What a nanobody needs to hold an arsenate reductase-related protein

What is the target? It is an arsenate reductase-related protein from Alicyclobacillus, and the chain shown may be one domain of it. The binder is a nanobody, a single antibody domain that reaches its target mainly through three loops, CDR1 to CDR3. Every structure and every change in binding described here is a model's prediction; none has been observed in an experiment.

Target sequence: MYSLYHLYGYRRCSTCRNAQAFLERLGADVSFHDIVEHPPDVATLHTWLEAVGGDIRSLVNTRGEVYRRRGLKEVAWPVDTWLEEMHRDGKLIRRPVLVTPSERVIVGFDEAAYRDAVAEEQAP

Starting nanobody: EVQLVESGGGVVQPGGSLRLSCAASGSTSNIRLMAWYRQAPGKQRELVALIFSSGRTHSADSVKGRFTISRVNAKDTVYLQMNSLRPEDTALYYCYMLIKRDGRYRRYWGQGTLVTVSS

In silico complex, binder last:
């Protein structure tokens, strides 16, 4: 019995659907979490930030319409404000986010990174 | 192994106060985040307040101005001061800690302490 992977994304995002299909082809048991319908809480987002090295820009969806419409390129918000805003609007969160059974966090769909992560979870 | 032990729950009248505490035992030298969650019957567990390793805090909108999270800097203990309690604050309150051990981040949960606010 394999441990559960958590994929966070948006159900209308083709990249997120592709990421889920890729993981399933690798034999991963995947639970999908829609970040627009149920945005992660601030503690979860902070956990992801720590796991990816602490650079808030790695979690922000700078290519999204909400980011552009709100003019967020020009803001100088502290990290805590970014996390609060991401909780209020999941479209600000870069997607997909993969959380492995061992709590590794991978932001964005990268096939090589996903293969490595699945292999690591199966290694003794 | 790390264990979280909550205390301070109980029954209090509306408008009253309680102070919850949570102590971590075991190897805890690298705690990255401490938080309190709560779960009322039939509802999803929700974040109440958290304190970052920097000392900055965040509280849910529903408790801002009434609940204060704090820690003693050199200790593995987190507190939740709950003032102006309301019946809707009735819930099982859980301690949460994110701890870095052996290069990996691990999430720890307490067993919960019950807070009941009733007249």
């Amino acid at each position: 019995m394999y441990s559960l992977y958590h994929l966070y994304g948006y159900r209308r995002c083709s990249t997120c659907r592709n990421a889920q299909a890729f993981l399933e082809r690798l034999g991963a048991d995947v639970s999908f979490h829609d970040i627009v319908e149920h945005p992660p809480d601030v503690a979860t987002l902070h956990t992801w930030l720590e796991a990816v090295g602490g650079d808030i820009r790695s979690l922000v969806n700078t290519r999204g319409e909400v980011y552009r419409r709100r003019g967020l390129k020009e803001v100088a918000w502290p990290v805590d404000t970014w996390l609060e805003e991401m909780h209020r609007d999941g479209k600000l969160i870069r997607r997909p986010v993969l959380v492995t059974p061992s709590e590794r966090v991978i932001v964005g769909f990268d096939e090589a990174a996903y293969r490595d992560a699945v292999a690591e979870e199966q290694a003794p | 192994e790390v264990q979280l032990v909550e205390s301070g729950g109980g029954v209090v009248q509306p408008g009253g106060s309680l102070r919850l505490s949570c102590a971590a035992s075991g190897s805890t030298s690298n705690i990255r985040l401490m938080a309190w969650y709560r779960q009322a019957p039939g509802k999803q567990r929700e974040l109440v307040a958290l304190i970052f390793s920097s000392g900055r805090t965040h509280s849910a909108d529903s408790v801002k101005g009434r609940f204060t999270i704090s820690r003693v800097n050199a200790k593995d203990t987190v507190y939740l001061q709950m003032n102006s309690l309301r019946p809707e604050d009735t819930a099982l309150y859980y301690c949460y800690m994110l701890i870095k051990r052996d290069g990996r981040y691990r999430r720890y949960w307490g067993q919960g302490t019950l807070v009941t606010v009733s007249s």

Where does the nanobody sit? Residues are counted straight along each chain, not by an antibody numbering scheme. The target site is mostly helical. Val42, Ala43, Thr44, His46, Thr47, Glu50 and Ala51 form one stretch, with Asp80 and Glu84 on helix nearby. Asp41 and Ser102 lie in loops and Glu103 in a strand. The surface therefore mixes small nonpolar patches with several acidic residues. Each round below changes the best design so far, called the parent.

What happens when two CDR2 residues change together, L50Y and R56N? In the parent, the binder's Leu50 packs against the target's Val42 and Ala43, while Arg56 lies on Asp80 and forms a salt bridge with it. The modelled interaction gets far weaker, and the parent stays. The model no longer places either new residue reliably. Asn56 has no charge to offer Asp80, which may contribute, but the pair cannot be separated here.

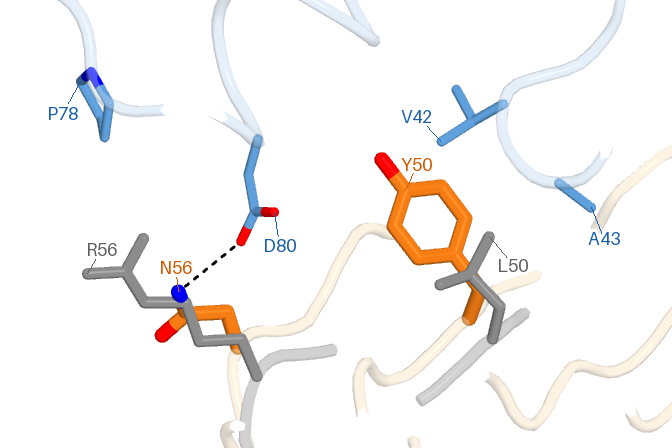
L50Y and R56N, old side chains gray and new ones orange, with the target's Val42, Ala43, Pro78 and Asp80 in blue. The close-ups each come from a single predicted structure, whose polar contacts are dashed; the discussion ignores those that don't recur across predictions.

What if Leu50 is only trimmed, with L50V? The parent's Leu50 covers Val42 and Ala43. Predicted affinity hardly moves, so the parent is kept. Val50 keeps only a slight touch on Ala43, and the binder's Phe52 loses its contact with the target's Leu83. Valine is still nonpolar, which probably helps it pass here despite its smaller size.

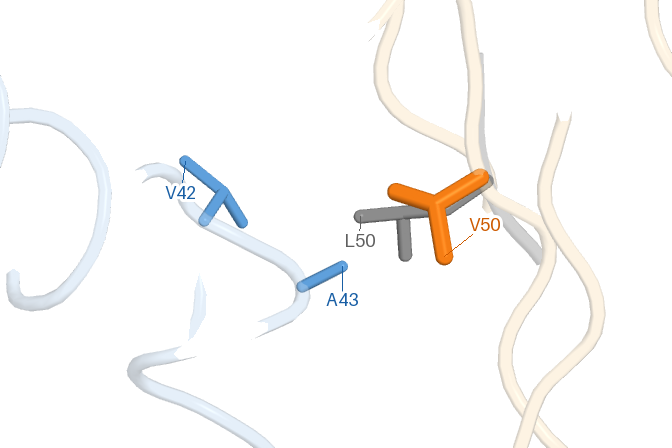
L50V beside the target's Val42 and Ala43.

Can tyrosine serve at two edges of the interface, through H58Y in CDR2 and R107Y in CDR3? His58 packs on Val42 and hydrogen-bonds to Glu84; Arg107 makes a salt bridge with Glu103. The pair ranks level with the parent, which is retained. Tyr58 now packs on both Val42 and Glu84, and Tyr107 packs on Glu103 while its backbone hydrogen-bonds to that residue. These new contacts may make up for the lost polar ones.

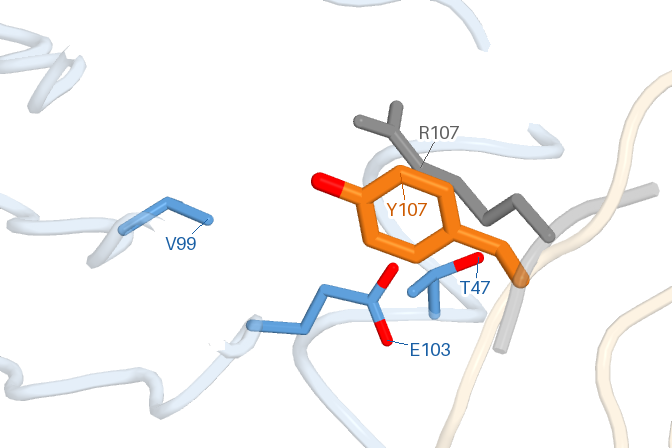
R107Y beside the target's Thr47, Val99 and Glu103.

How does a polar side chain do at position 98 in CDR3, with L98Q? Leu98 rests on the target's Thr47. The edited design is predicted to bind much more weakly, and the parent stands. Gln98 has no dependable placement in the model. Swapping a nonpolar side chain for a polar one of similar size may cost packing that nothing replaces.

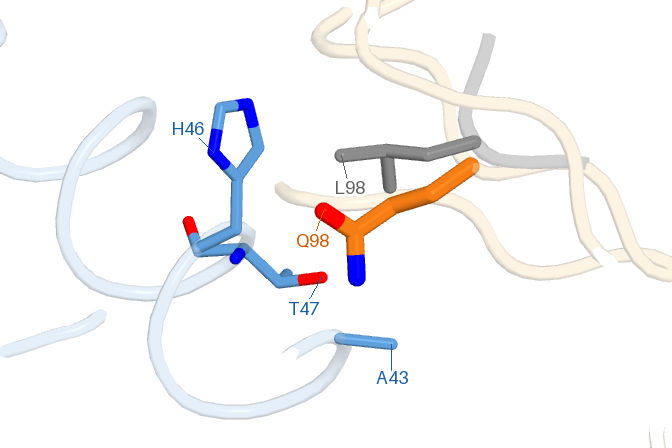
L98Q, laid onto the earlier design's pose, with the target's Ala43, His46 and Thr47.

What follows from removing two positive charges at once, R32I in CDR1 and R56Q in CDR2? Arg32 forms a salt bridge with Glu50, and Arg56 does the same with Asp80. Predicted affinity decreases sharply, leaving the parent in place. Neither new residue settles into a trustworthy position. Both replacements are uncharged, so two attractions to acidic residues are probably lost, though their shares are unknown.

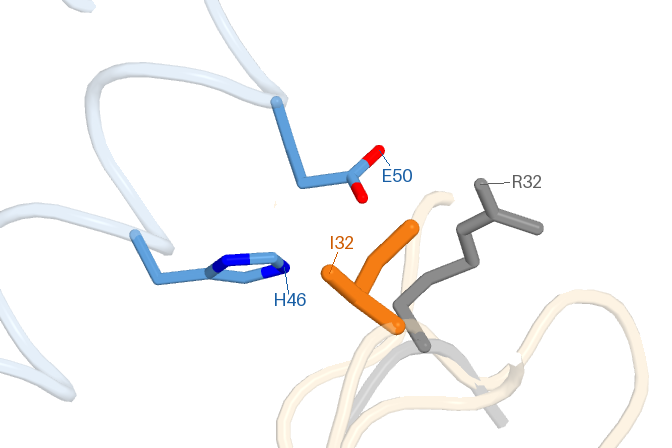
R32I, laid onto the earlier design's pose, with the target's His46 and Glu50.

Does the shape of a nonpolar side chain matter at position 33 in CDR1, as tested by L33I? Leu33 packs on Ala43 and His46. The edit ranks far lower, and the parent remains. Ile33 cannot be placed with confidence. Since size and polarity barely change, the different branching of isoleucine may be at fault, but the contacts do not show how.

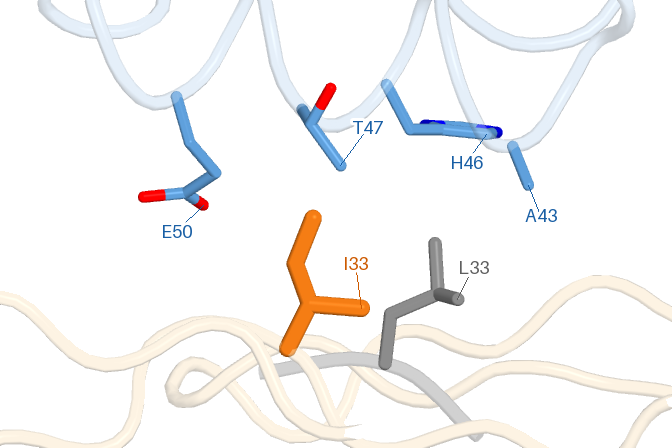
L33I with the target's Ala43, His46, Thr47 and Glu50.

What do R32G and R56Y do together? The same two arginines are involved, Arg32 paired with Glu50 and Arg56 with Asp80. The modelled interaction becomes much weaker, and neither edit is carried forward. The model finds no firm home for Gly32 or Tyr56. Loss of positive charge beside acidic residues is again a likely factor, with the blame undivided.

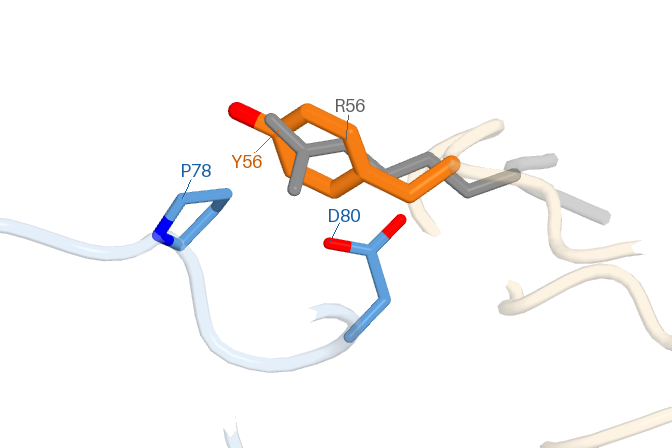
R56Y with the target's Pro78 and Asp80.

What about a residue at the margin, changed by Y96H in CDR3? Tyr96 only grazes the target's Thr47. The edited nanobody is predicted to bind more weakly, a plain loss though not a collapse, so the parent is unchanged. His96 has no secure placement. With so little contact to begin with, the interface offers no clear explanation.

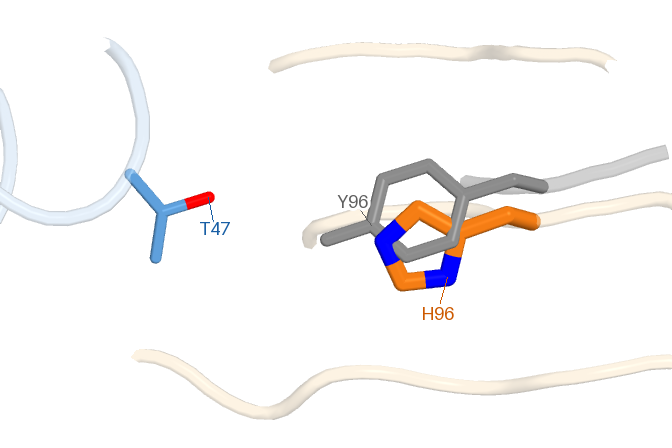
Y96H with the target's Thr47.

Returning to position 98, what does an aromatic side chain do there, with L98Y? The parent's Leu98 packs on Thr47. This time predicted affinity increases, and L98Y joins the parent. Tyr98 still packs on Thr47 and its side chain adds a hydrogen bond to that residue's backbone, although Phe52 gives up Leu83. Tyrosine probably helps by combining an aromatic surface with a polar group.

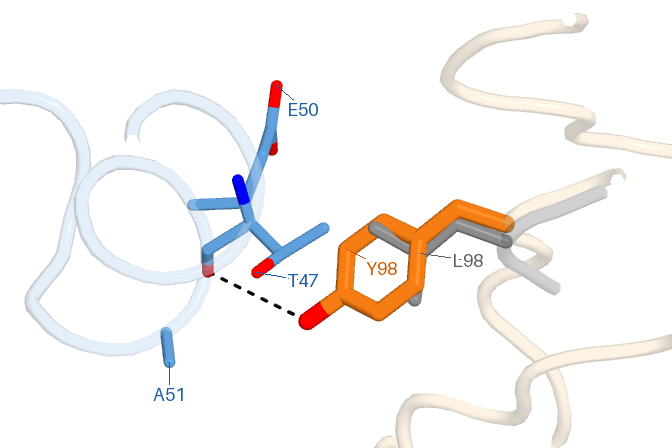
L98Y with the target's Thr47, Glu50 and Ala51.

What if the charge at position 32 is reversed, by R32E? Arg32 holds its salt bridge with Glu50. The edit drops the design far below the parent, which continues unchanged. Glu32 is not confidently positioned. A negative side chain facing the target's negative Glu50 should repel where arginine attracts.

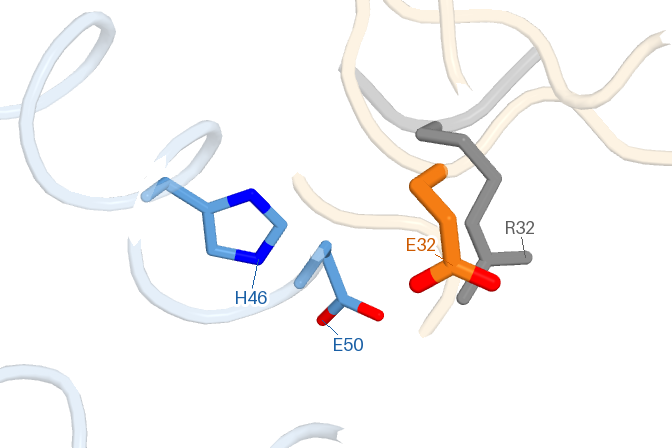
R32E with the target's His46 and Glu50.

And when R56Y is made by itself? Arg56 packs on Asp80 and pairs with its charge. The design is predicted to bind far more weakly, and the parent keeps its arginine. Tyr56 lacks a reliable pose. Here the loss belongs to this one edit, and the missing positive charge is the likeliest reason.

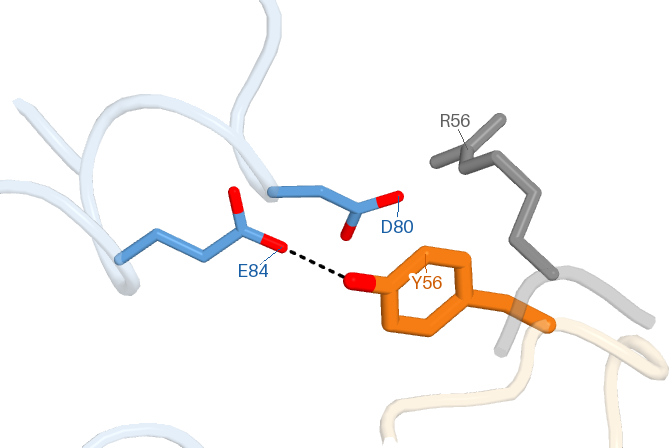
R56Y with the target's Asp80 and Glu84.

How do R32W and Y98L fare as a pair? Arg32 bridges to Glu50, while Tyr98 packs on Thr47 and hydrogen-bonds to its backbone. The modelled interaction is much weaker, and both edits are dropped. No credible placement emerges for Trp32 or Leu98. The pair gives up a charge and a polar group, either of which could matter.

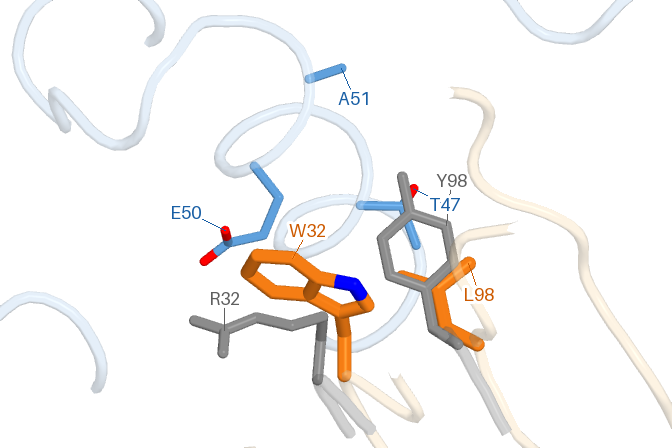
R32W and Y98L with the target's Thr47, Glu50 and Ala51.

What do two CDR3 edits, Y105F and R107T, bring? Tyr105 packs on Glu50 and Ala51 and its side chain hydrogen-bonds to the backbone of Glu50. Arg107 hydrogen-bonds to Thr47 and packs on Glu103, with a salt bridge to it. The pair ranks far higher, and both edits enter the parent. Phe105 keeps the packing without the hydrogen bond. Thr107 packs on Glu103 and hydrogen-bonds to it through both side chain and backbone. Arg56 no longer packs on Asp80. The compact, polar threonine may suit Glu103 well, but this round does not divide the credit.

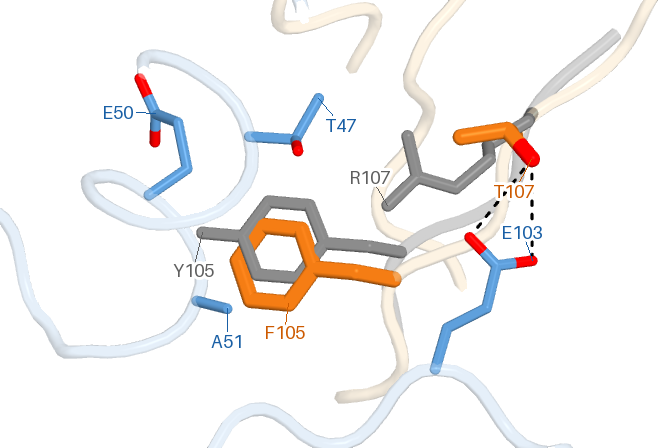
Y105F and R107T with the target's Thr47, Glu50, Ala51 and Glu103.

What becomes of L33N combined with R106Y? Leu33, in CDR1, packs on Ala43, and Arg106, in CDR3, packs on Ser102. Predicted affinity falls steeply, and the parent is kept. Neither Asn33 nor Tyr106 is placed convincingly. Polar asparagine is a poor match for nonpolar Ala43, which may be part of the story.

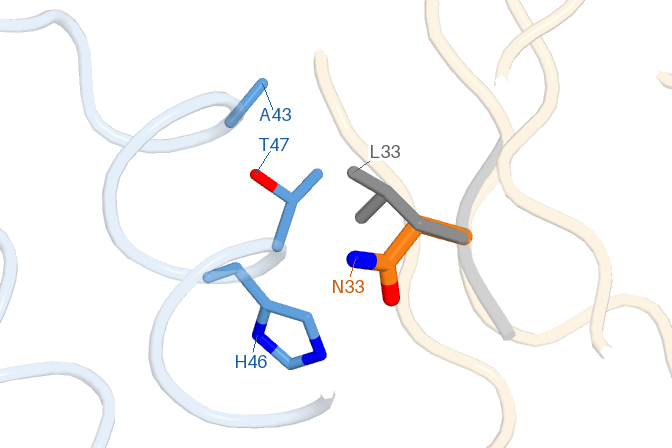
L33N, laid onto the earlier design's pose, with the target's Ala43, His46 and Thr47.

What do Y96P and F105K do in CDR3? Tyr96 lightly touches Thr47, and Phe105 packs on Glu50 and Ala51. The edited design ranks far below the parent, which stays. The whole pose shifts: Pro96 holds no steady contact, and Lys105 only brushes Thr47, Ser102 and Glu103. Leu47 and Phe52 gain packing on Val42 and Leu83, but Arg32 loses packing on Glu50, Leu33 loses Ala43, and Tyr98 loses its hydrogen bond to Thr47. Losing the aromatic ring at 105 may contribute.

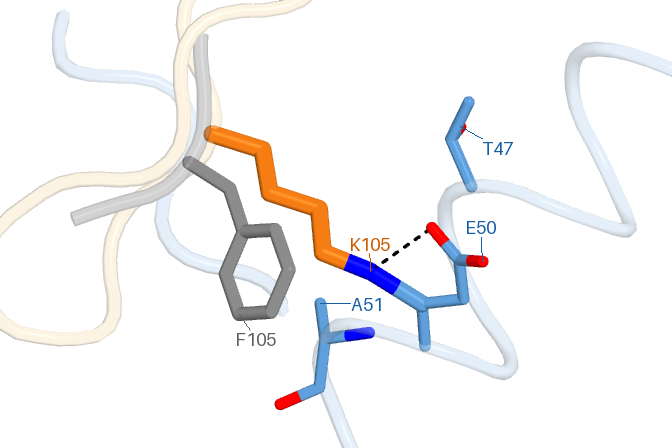
F105K with the target's Thr47, Glu50 and Ala51.

Does CDR2 need its aromatic residue at 52, or will F52L do? Phe52 packs on His46 and Asp80. The edit is predicted to bind more tightly, and it is carried forward. Leu52 keeps His46 but not Asp80, while neighboring Leu50 gains packing on His46. The smaller side chain may give Leu50 room, though the contact changes are too modest to explain the gain fully.

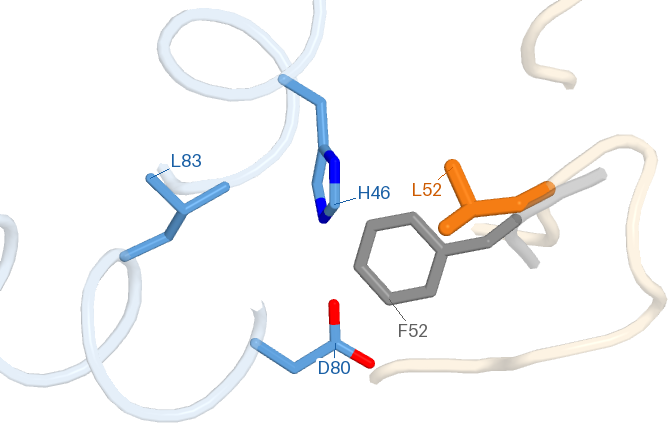
F52L with the target's His46, Asp80 and Leu83.

What if the hydroxyl returns at position 105, through F105Y? Phe105 packs on Glu50 and Ala51. Predicted affinity stays about level, so the parent keeps phenylalanine. Tyr105 retains the packing and adds hydrogen bonds to Glu50, to both its side chain and its backbone. The shared aromatic ring probably matters more than the hydroxyl.

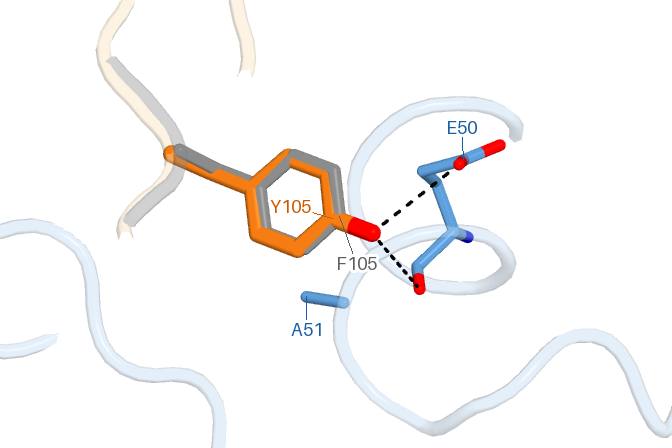
F105Y with the target's Glu50 and Ala51.

Which design comes out on top? It is the parent carrying L98Y, Y105F, R107T and F52L, predicted to bind far more tightly than the starting nanobody.

Best design: EVQLVESGGGVVQPGGSLRLSCAASGSTSNIRLMAWYRQAPGKQRELVALILSSGRTHSADSVKGRFTISRVNAKDTVYLQMNSLRPEDTALYYCYMYIKRDGRFRTYWGQGTLVTVSS

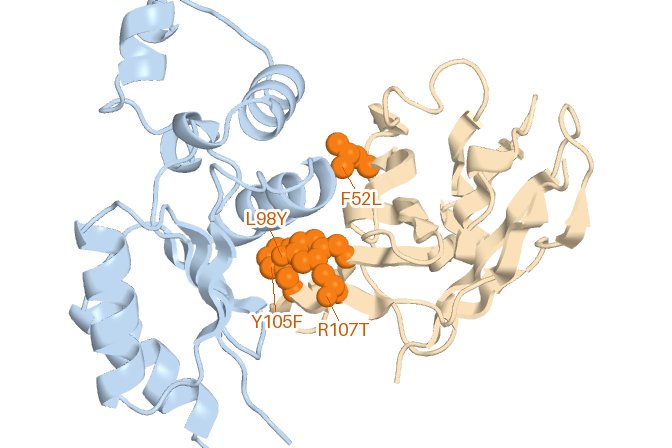
The whole final complex, target pale blue and binder pale orange, with the side chains that differ from the start as orange spheres.

So what does this target want from a binder? The predictions favor positive charge at two places: Arg32 facing Glu50, and Arg56 facing Asp80. Every replacement tried at either ranks far lower, and R32E and R56Y do so alone. They favor leucine at 33 against Ala43 and His46, where even isoleucine fares badly. Position 50 looks more forgiving of a smaller nonpolar residue, and 52 does better with leucine than phenylalanine. At 98, tyrosine on Thr47 is preferred to leucine, and glutamine is best avoided. At 105, an aromatic ring against Glu50 and Ala51 seems to be what counts, with or without a hydroxyl; lysine came only alongside Y96P, so its own cost is uncertain. Threonine at 107 meets Glu103 well in the model, yet it arrived with Y105F, so its share of that large gain is likely but unproven. Tyr96 is worth keeping, although its contacts do not show why.